The starting design was a 90-residue, three-helix minibinder against a SAV-6107-like HEPN domain-containing protein from unclassified Candidatus Rokubacteria.

Target: MRDRLRVVDRSLKDATVTAISDDLRFQTAYEAALQLATIVLAAAGYRSTAQRGHHWVAFEALAEILGPDHREVADYLQQAKDKRHRSHYDAVGEIAESEVKELVVEVRKLKSTVLGWLRQRYPRLAP

Starting binder: MSKYTKAFIELIKKMKKLIEKLEKALEEGASLDTLLELEREVGKYARIAKAVNKKAKKDKKLSKKDRKEVKKRSKKFFKLAKEYFDILDS

Co-folded model of the target and the binder:
Amino acid sequence: MRDRLRVVDRSLKDATVTAISDDLRFQTAYEAALQLATIVLAAAGYRSTAQRGHHWVAFEALAEILGPDHREVADYLQQAKDKRHRSHYDAVGEIAESEVKELVVEVRKLKSTVLGWLRQRYPRLAP
Amino acid sequence: MSKYTKAFIELIKKMKKLIEKLEKALEEGASLDTLLELEREVGKYARIAKAVNKKAKKDKKLSKKDRKEVKKRSKKFFKLAKEYFDILDS
Repeated sequence: MRDRLRVVDRSLKDATVTAISDDLRFQTAYEAALQLATIVLAAAGYRSTAQRGHHWVAFEALAEILGPDHREVADYLQQAKDKRHRSHYDAVGEIAESEVKELVVEVRKLKSTVLGWLRQRYPRLAP
Repeated sequence: MSKYTKAFIELIKKMKKLIEKLEKALEEGASLDTLLELEREVGKYARIAKAVNKKAKKDKKLSKKDRKEVKKRSKKFFKLAKEYFDILDS
């Protein structure tokens, strides 16, 4: 739990580094989002192992566990997942810096939501 | 063969190996951290592939035959990259 939060913090910092490509910045911020979803799954007692469609499952489970008020961020992360995948196989497509900045903002909001949820629901797991 | 074609031949080998590792990781139920590490490698090779295409496009010495071969290999690489994500997300 705490180790994944350190990875989230590191990834959000790395996503602000303009010396690297915007595609890599986007991927780094996206990984922070997936780690946050994994934290929520683990805290709720689910195992997070490799399986087909696990990114989709993680973000859908995020909305289910945190509650319906978080449906919009879960849907946004599903769109980010698709965009990240396309960035790796679309020979001409590039991620815009505005998309990186937007994702970083949304993941920071998600981090605050997850930390608040942990403090309320599982206070012994919260930093 | 051109240096760009040689580069794509190596990228194709790397991408095929990543697909094999993905299939093994899914079969064995490896950690999500393992999947993230594999995906970082896919991203690395995709960025290299895009850079090779950009250089080949600017290379005025590249023959029409060599350009066709580079395009063929590039299509193969990105088809494999798409196959990776089709496997992961299916």

The binder sat mainly on its second and third helices. Helix 2 ran from the target's Ser48–His54 loop to its His88, forming salt bridges with Arg4, Asp23, Glu31 and Arg84, while helix 3 covered the target's His85, His88 and Tyr89. Every structure and binding effect described here was computed, not measured.

## Step 1: Leu35Phe, Leu36Met, Arg47Glu

The binder's Leu35 rested on target Ala50 and His54, Leu36 on Glu31 and Leu34, and Arg47 on Leu24. With these substitutions the modelled interaction got stronger, and the variant became the current lead. Phe35 kept only Ala50, Met36 added Gln35, and Glu47 hydrogen-bonded to Ser21. Methionine's reach or the new bond may have helped, but neither was isolated.

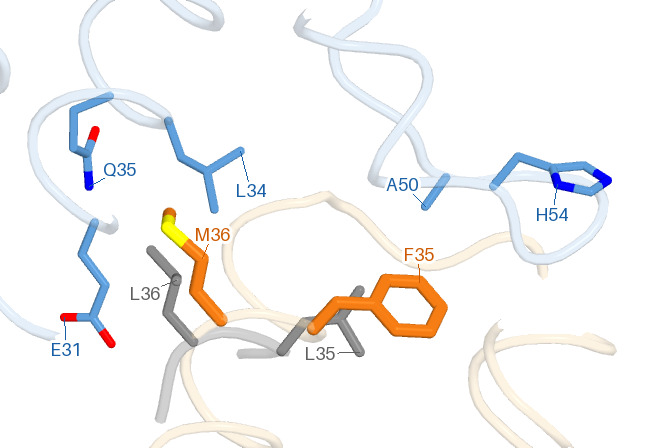
Leu36Met and Leu35Phe near target Glu31, Leu34, Gln35, Ala50 and His54, with old side chains gray, new ones orange and target residues blue. Only one of the repeated predictions is pictured each time, with dashes for its possible hydrogen bonds; the text counts only contacts that most of the models share.

## Step 2: Asp33Glu, Glu39Met, Ala81Phe

Binder Asp33 and Glu39 formed salt bridges with target Arg4 and Arg84, and Ala81 touched Tyr89. The trio was predicted to destabilize the complex greatly and was dropped. No reliable pose emerged, though removing the charge facing Arg84 was a plausible cause.

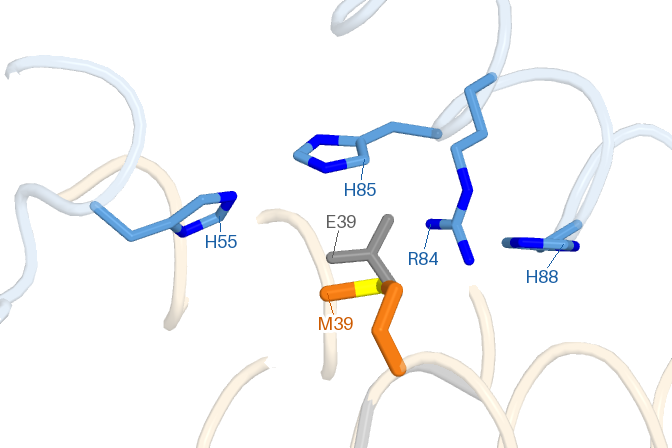
Glu39Met, laid onto the lead's pose, near target Arg84, His85 and His88.

## Step 3: Ser31Leu, Asp33Glu, Leu88Arg

Binder Ser31 grazed target Ser48 and Thr49, Asp33 paired with Arg4, and Leu88 leaned on His55. The modelled interaction got much weaker, so the lead stayed. The variant could not be placed confidently, leaving the cause unresolved.

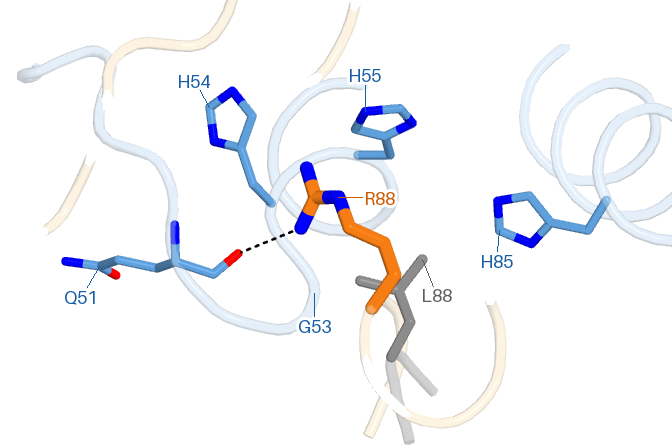
Leu88Arg near target Gly53, His54 and His55.

## Step 4: Leu32Tyr, Asp33Asn, Leu88His

Binder Leu32 shared a backbone hydrogen bond with target Ser48, while Asp33 met Arg4 and Leu88 met His55. These substitutions were expected to reduce affinity sharply and were discarded. The pose was uncertain, but neutral asparagine cannot form a salt bridge, and tyrosine may have been too bulky.

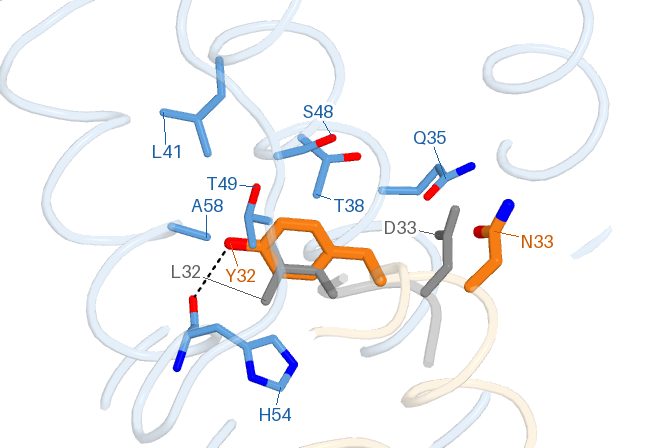
Leu32Tyr and Asp33Asn near target Gln35, Thr38 and Ser48.

## Step 5: Leu32Met, Ala46Ser

Binder Leu32 bonded to target Ser48 through its backbone, and Ala46 lay against His88. The pair was predicted to stabilize the complex and was carried forward. Met32 only brushed its neighbours, including Leu34, Thr38 and His55, whereas Ser46 kept its packing and hydrogen-bonded to the His88 backbone. That small hydroxyl offered a likely explanation, although it was not tested alone.

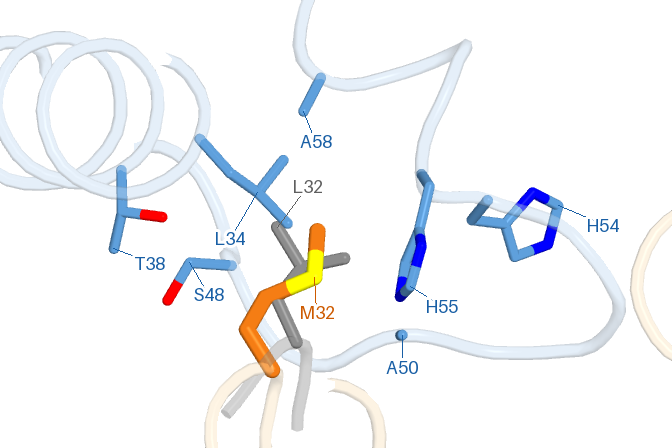
Leu32Met near target Leu34, Thr38, Ser48 and His55.

## Step 6: Ser46Ala, Phe78Ser

Binder Ser46 bonded to target His88, and Phe78 covered Tyr89 and Ala91. The modelled interaction weakened, and both original residues were kept. Ala46 lost the hydrogen bond, Ser78 scarcely reached Tyr89, and binder Lys50 lost its bond to the target's Gly93 backbone. Any of these losses could have mattered.

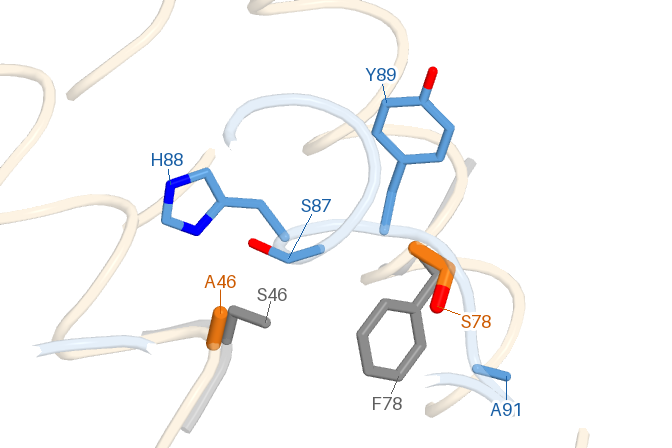
Phe78Ser and Ser46Ala near target His88, Tyr89 and Ala91.

## Step 7: Met32Gln

Binder Met32 lightly touched several target residues, among them Leu34, Ser48 and His55. Predicted affinity was essentially unchanged, and methionine stayed. Gln32 lay against Ser48 and shared a backbone hydrogen bond with it, suggesting that a flexible side chain could be either polar or nonpolar here.

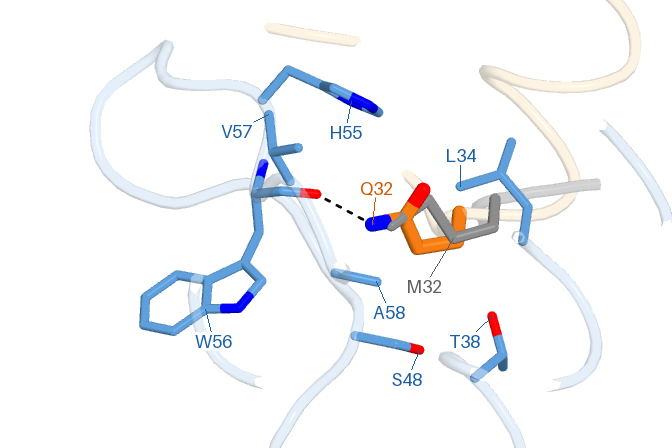
Met32Gln near target Leu34, Thr38, Ser48 and His55.

## Step 8: Arg40His, Leu88Ile

Binder Arg40 formed a salt bridge with target Glu31, and Leu88 skimmed Arg52, Gly53, Trp56 and His85. The variant was expected to reduce affinity and was set aside. His40 hydrogen-bonded to Gln27 and Glu31, Ile88 contacted Gly53 and His54, and binder Met36 left Glu31. Bonds from a mostly neutral histidine perhaps could not replace the charge pair.

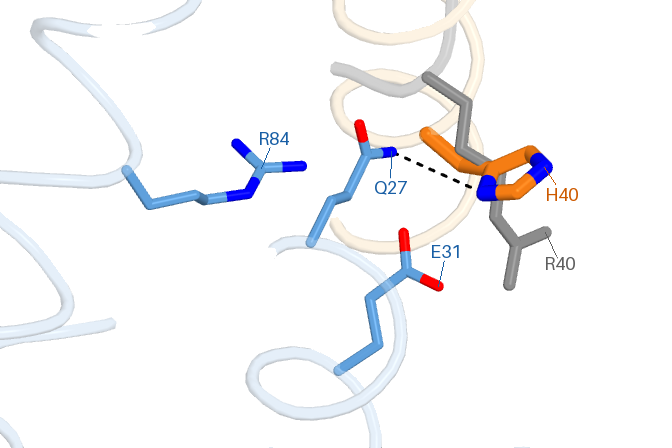
Arg40His near target Gln27, Glu31 and Arg84.

## Step 9: Arg40Tyr, Gly43Tyr, Asp89Met

Binder Arg40 paired with target Glu31, Gly43 just reached His88, and Asp89 rested on Trp56. A large destabilization was predicted, and the lead was retained. No trustworthy pose was found. Besides the lost salt bridge, a ring in place of glycine may have crowded the interface.

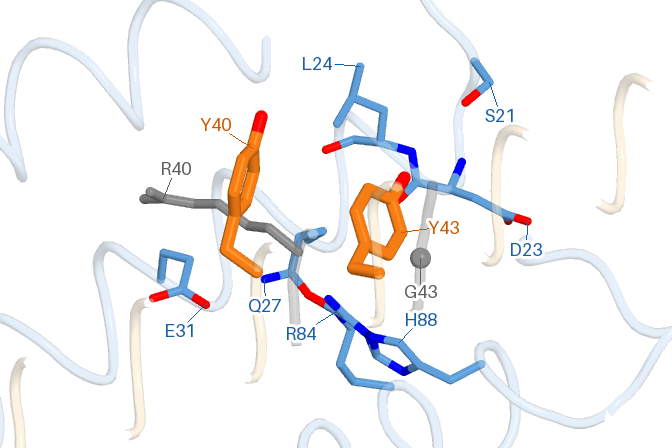
Gly43Tyr and Arg40Tyr near target Gln27, Glu31 and His88.

## Step 10: Phe85Tyr

Binder Phe85 nestled against target His85, His88 and Tyr89. This substitution was expected to enhance affinity and entered the current lead. Tyr85 kept all three contacts and added a hydrogen bond to His88, although binder Met36 lost touch with Glu31. The hydroxyl probably supplied a polar partner without sacrificing the ring's fit.

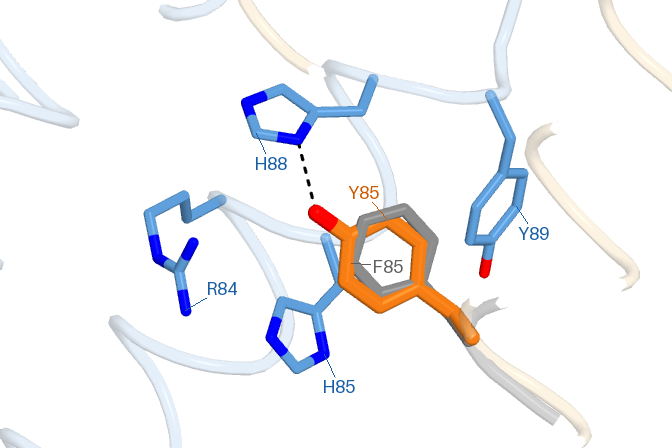
Phe85Tyr near target His85, His88 and Tyr89.

## Step 11: Met36Leu, Tyr85Phe

Binder Met36 lay on target Leu34 and Gln35, and Tyr85 bonded to His88. Reverting both made the modelled interaction far weaker, so neither reversion was kept. Phe85 lost the hydrogen bond, Leu36 traded Gln35 for Glu31, and binder Glu47 gained contact with Leu24. The loss exceeded the previous step's gain, suggesting that Met36 also contributed.

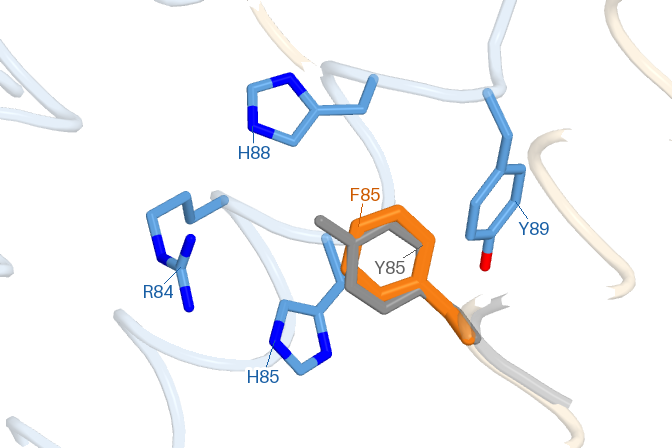
Tyr85Phe near target His85, His88 and Tyr89.

## Step 12: Asp33Tyr, Arg40Ser

Binder Asp33 and Arg40 held salt bridges to target Arg4 and Glu31. Replacing them was predicted to destabilize the complex, and the lead stood. Tyr33 still touched and hydrogen-bonded to Arg4, but Ser40 hardly reached Gln27 or Glu31. Losing two charge pairs was the likely cost.

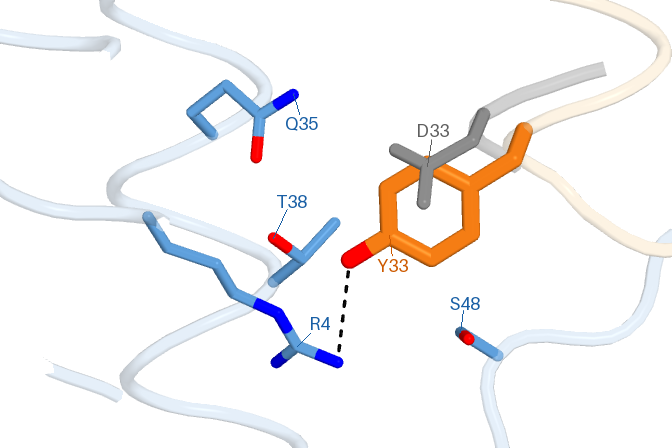
Asp33Tyr near target Arg4, Gln35 and Thr38.

## Step 13: Arg40Tyr, Val42His

Binder Arg40 paired with target Glu31, and Val42 touched His88. Expected affinity fell, and the variant was dropped. Tyr40 and His42 packed against the same partners, and binder Lys50 gained a bond to the target's Asp90 backbone. Packing on Glu31 apparently did not make up for the missing charge.

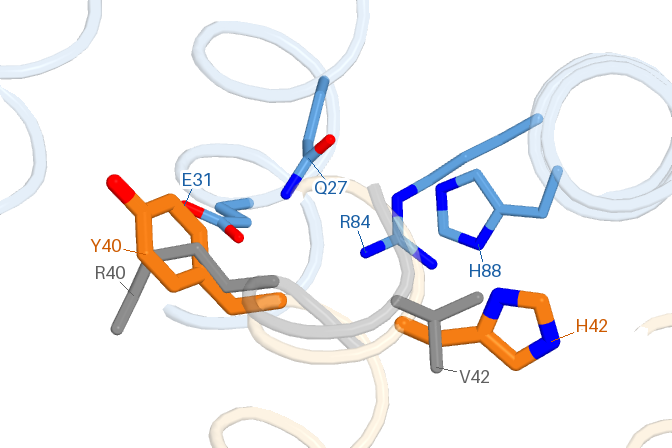
Arg40Tyr and Val42His near target Glu31 and His88.

## Step 14: Glu39Gln, Phe78Trp, Ala81Gln

Binder Glu39 formed a salt bridge with target Arg84, while Phe78 and Ala81 both met Tyr89, with Phe78 also touching Ala91. The modelled interaction weakened severely, leaving the lead unchanged. Without a dependable pose, the lost charge and the added bulk remained equally plausible causes.

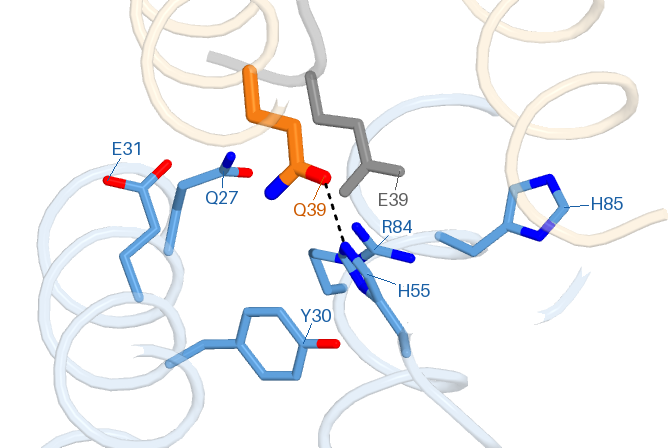
Glu39Gln near target His55, Arg84 and His85.

## Step 15: Lys82Asp, Ser90Asn

Binder Lys82 rested on target Tyr89, and Ser90 hydrogen-bonded to Arg52. The pair was expected to reduce affinity and was not adopted. Asp82 still met Tyr89, but Asn90 merely grazed Gly53, and binder Ala30 lost its backbone bond to target Ala50. The grip on this target loop seemed to loosen.

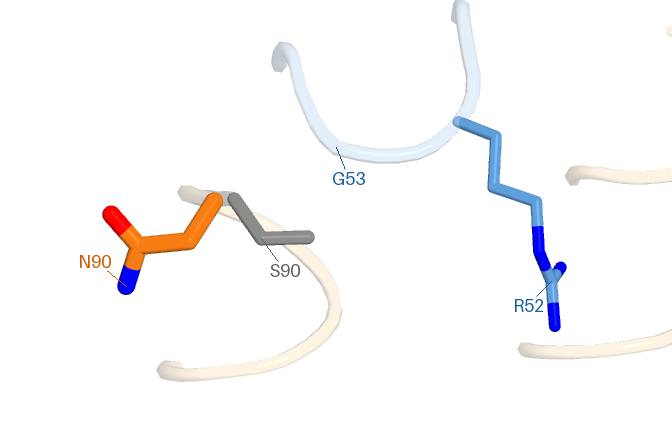
Ser90Asn near target Arg52 and Gly53.

## Step 16: Met32Phe, Asp33Tyr, Glu39Gln

Binder Met32 now touched target His55 and bonded to the Ser48 backbone, while Asp33 and Glu39 paired with Arg4 and Arg84. These substitutions were predicted to destabilize the complex greatly and were discarded. The pose was unreliable, but removing both acids could have explained the loss.

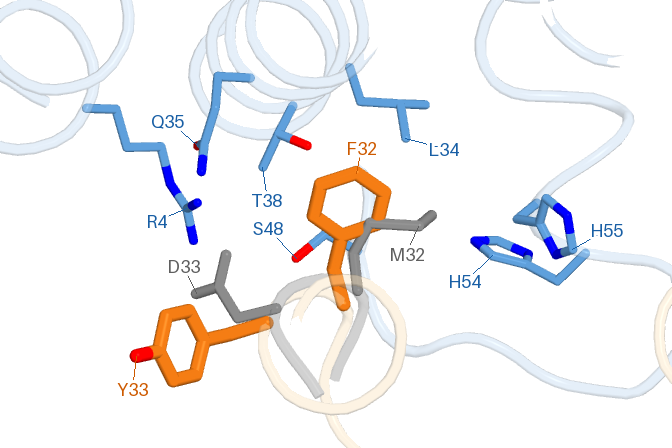
Met32Phe and Asp33Tyr, laid onto the lead's pose, near target Arg4, Ser48 and His55.

The best design came from step 10 and carried Leu32Met, Leu35Phe, Leu36Met, Ala46Ser, Arg47Glu and Phe85Tyr. Its interface was confidently modelled, and its predicted interaction was far stronger than the starting design's.

Final binder: MSKYTKAFIELIKKMKKLIEKLEKALEEGASMDTFMELEREVGKYSEIAKAVNKKAKKDKKLSKKDRKEVKKRSKKFFKLAKEYYDILDS

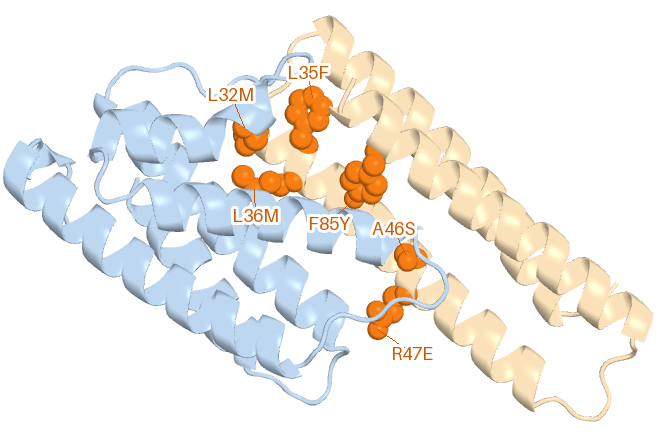
The final complex, with the target pale blue, the binder pale orange and substituted side chains as orange spheres.

The predictions favored a binder that matched the target's charges: Asp33 against Arg4, Glu39 against Arg84, and Arg40 against Glu31. Every variant altering one of these fared worse, though always alongside other substitutions. Binder Lys50, never varied, paired with target Asp23.

Around the target's His88 and Tyr89, the predictions favored close packing with well-placed hydroxyls. Binder Tyr85 had the clearest support, accompanied by Ser46 and Phe78. Flexible side chains suited binder positions 32 (methionine or glutamine) and 36 (methionine), and Ser90 supplied a hydrogen bond to target Arg52. The changes to avoid appeared to be neutralizing the salt bridges, stripping those hydroxyls and, less certainly, placing bulky rings at binder positions 32, 43 or 81.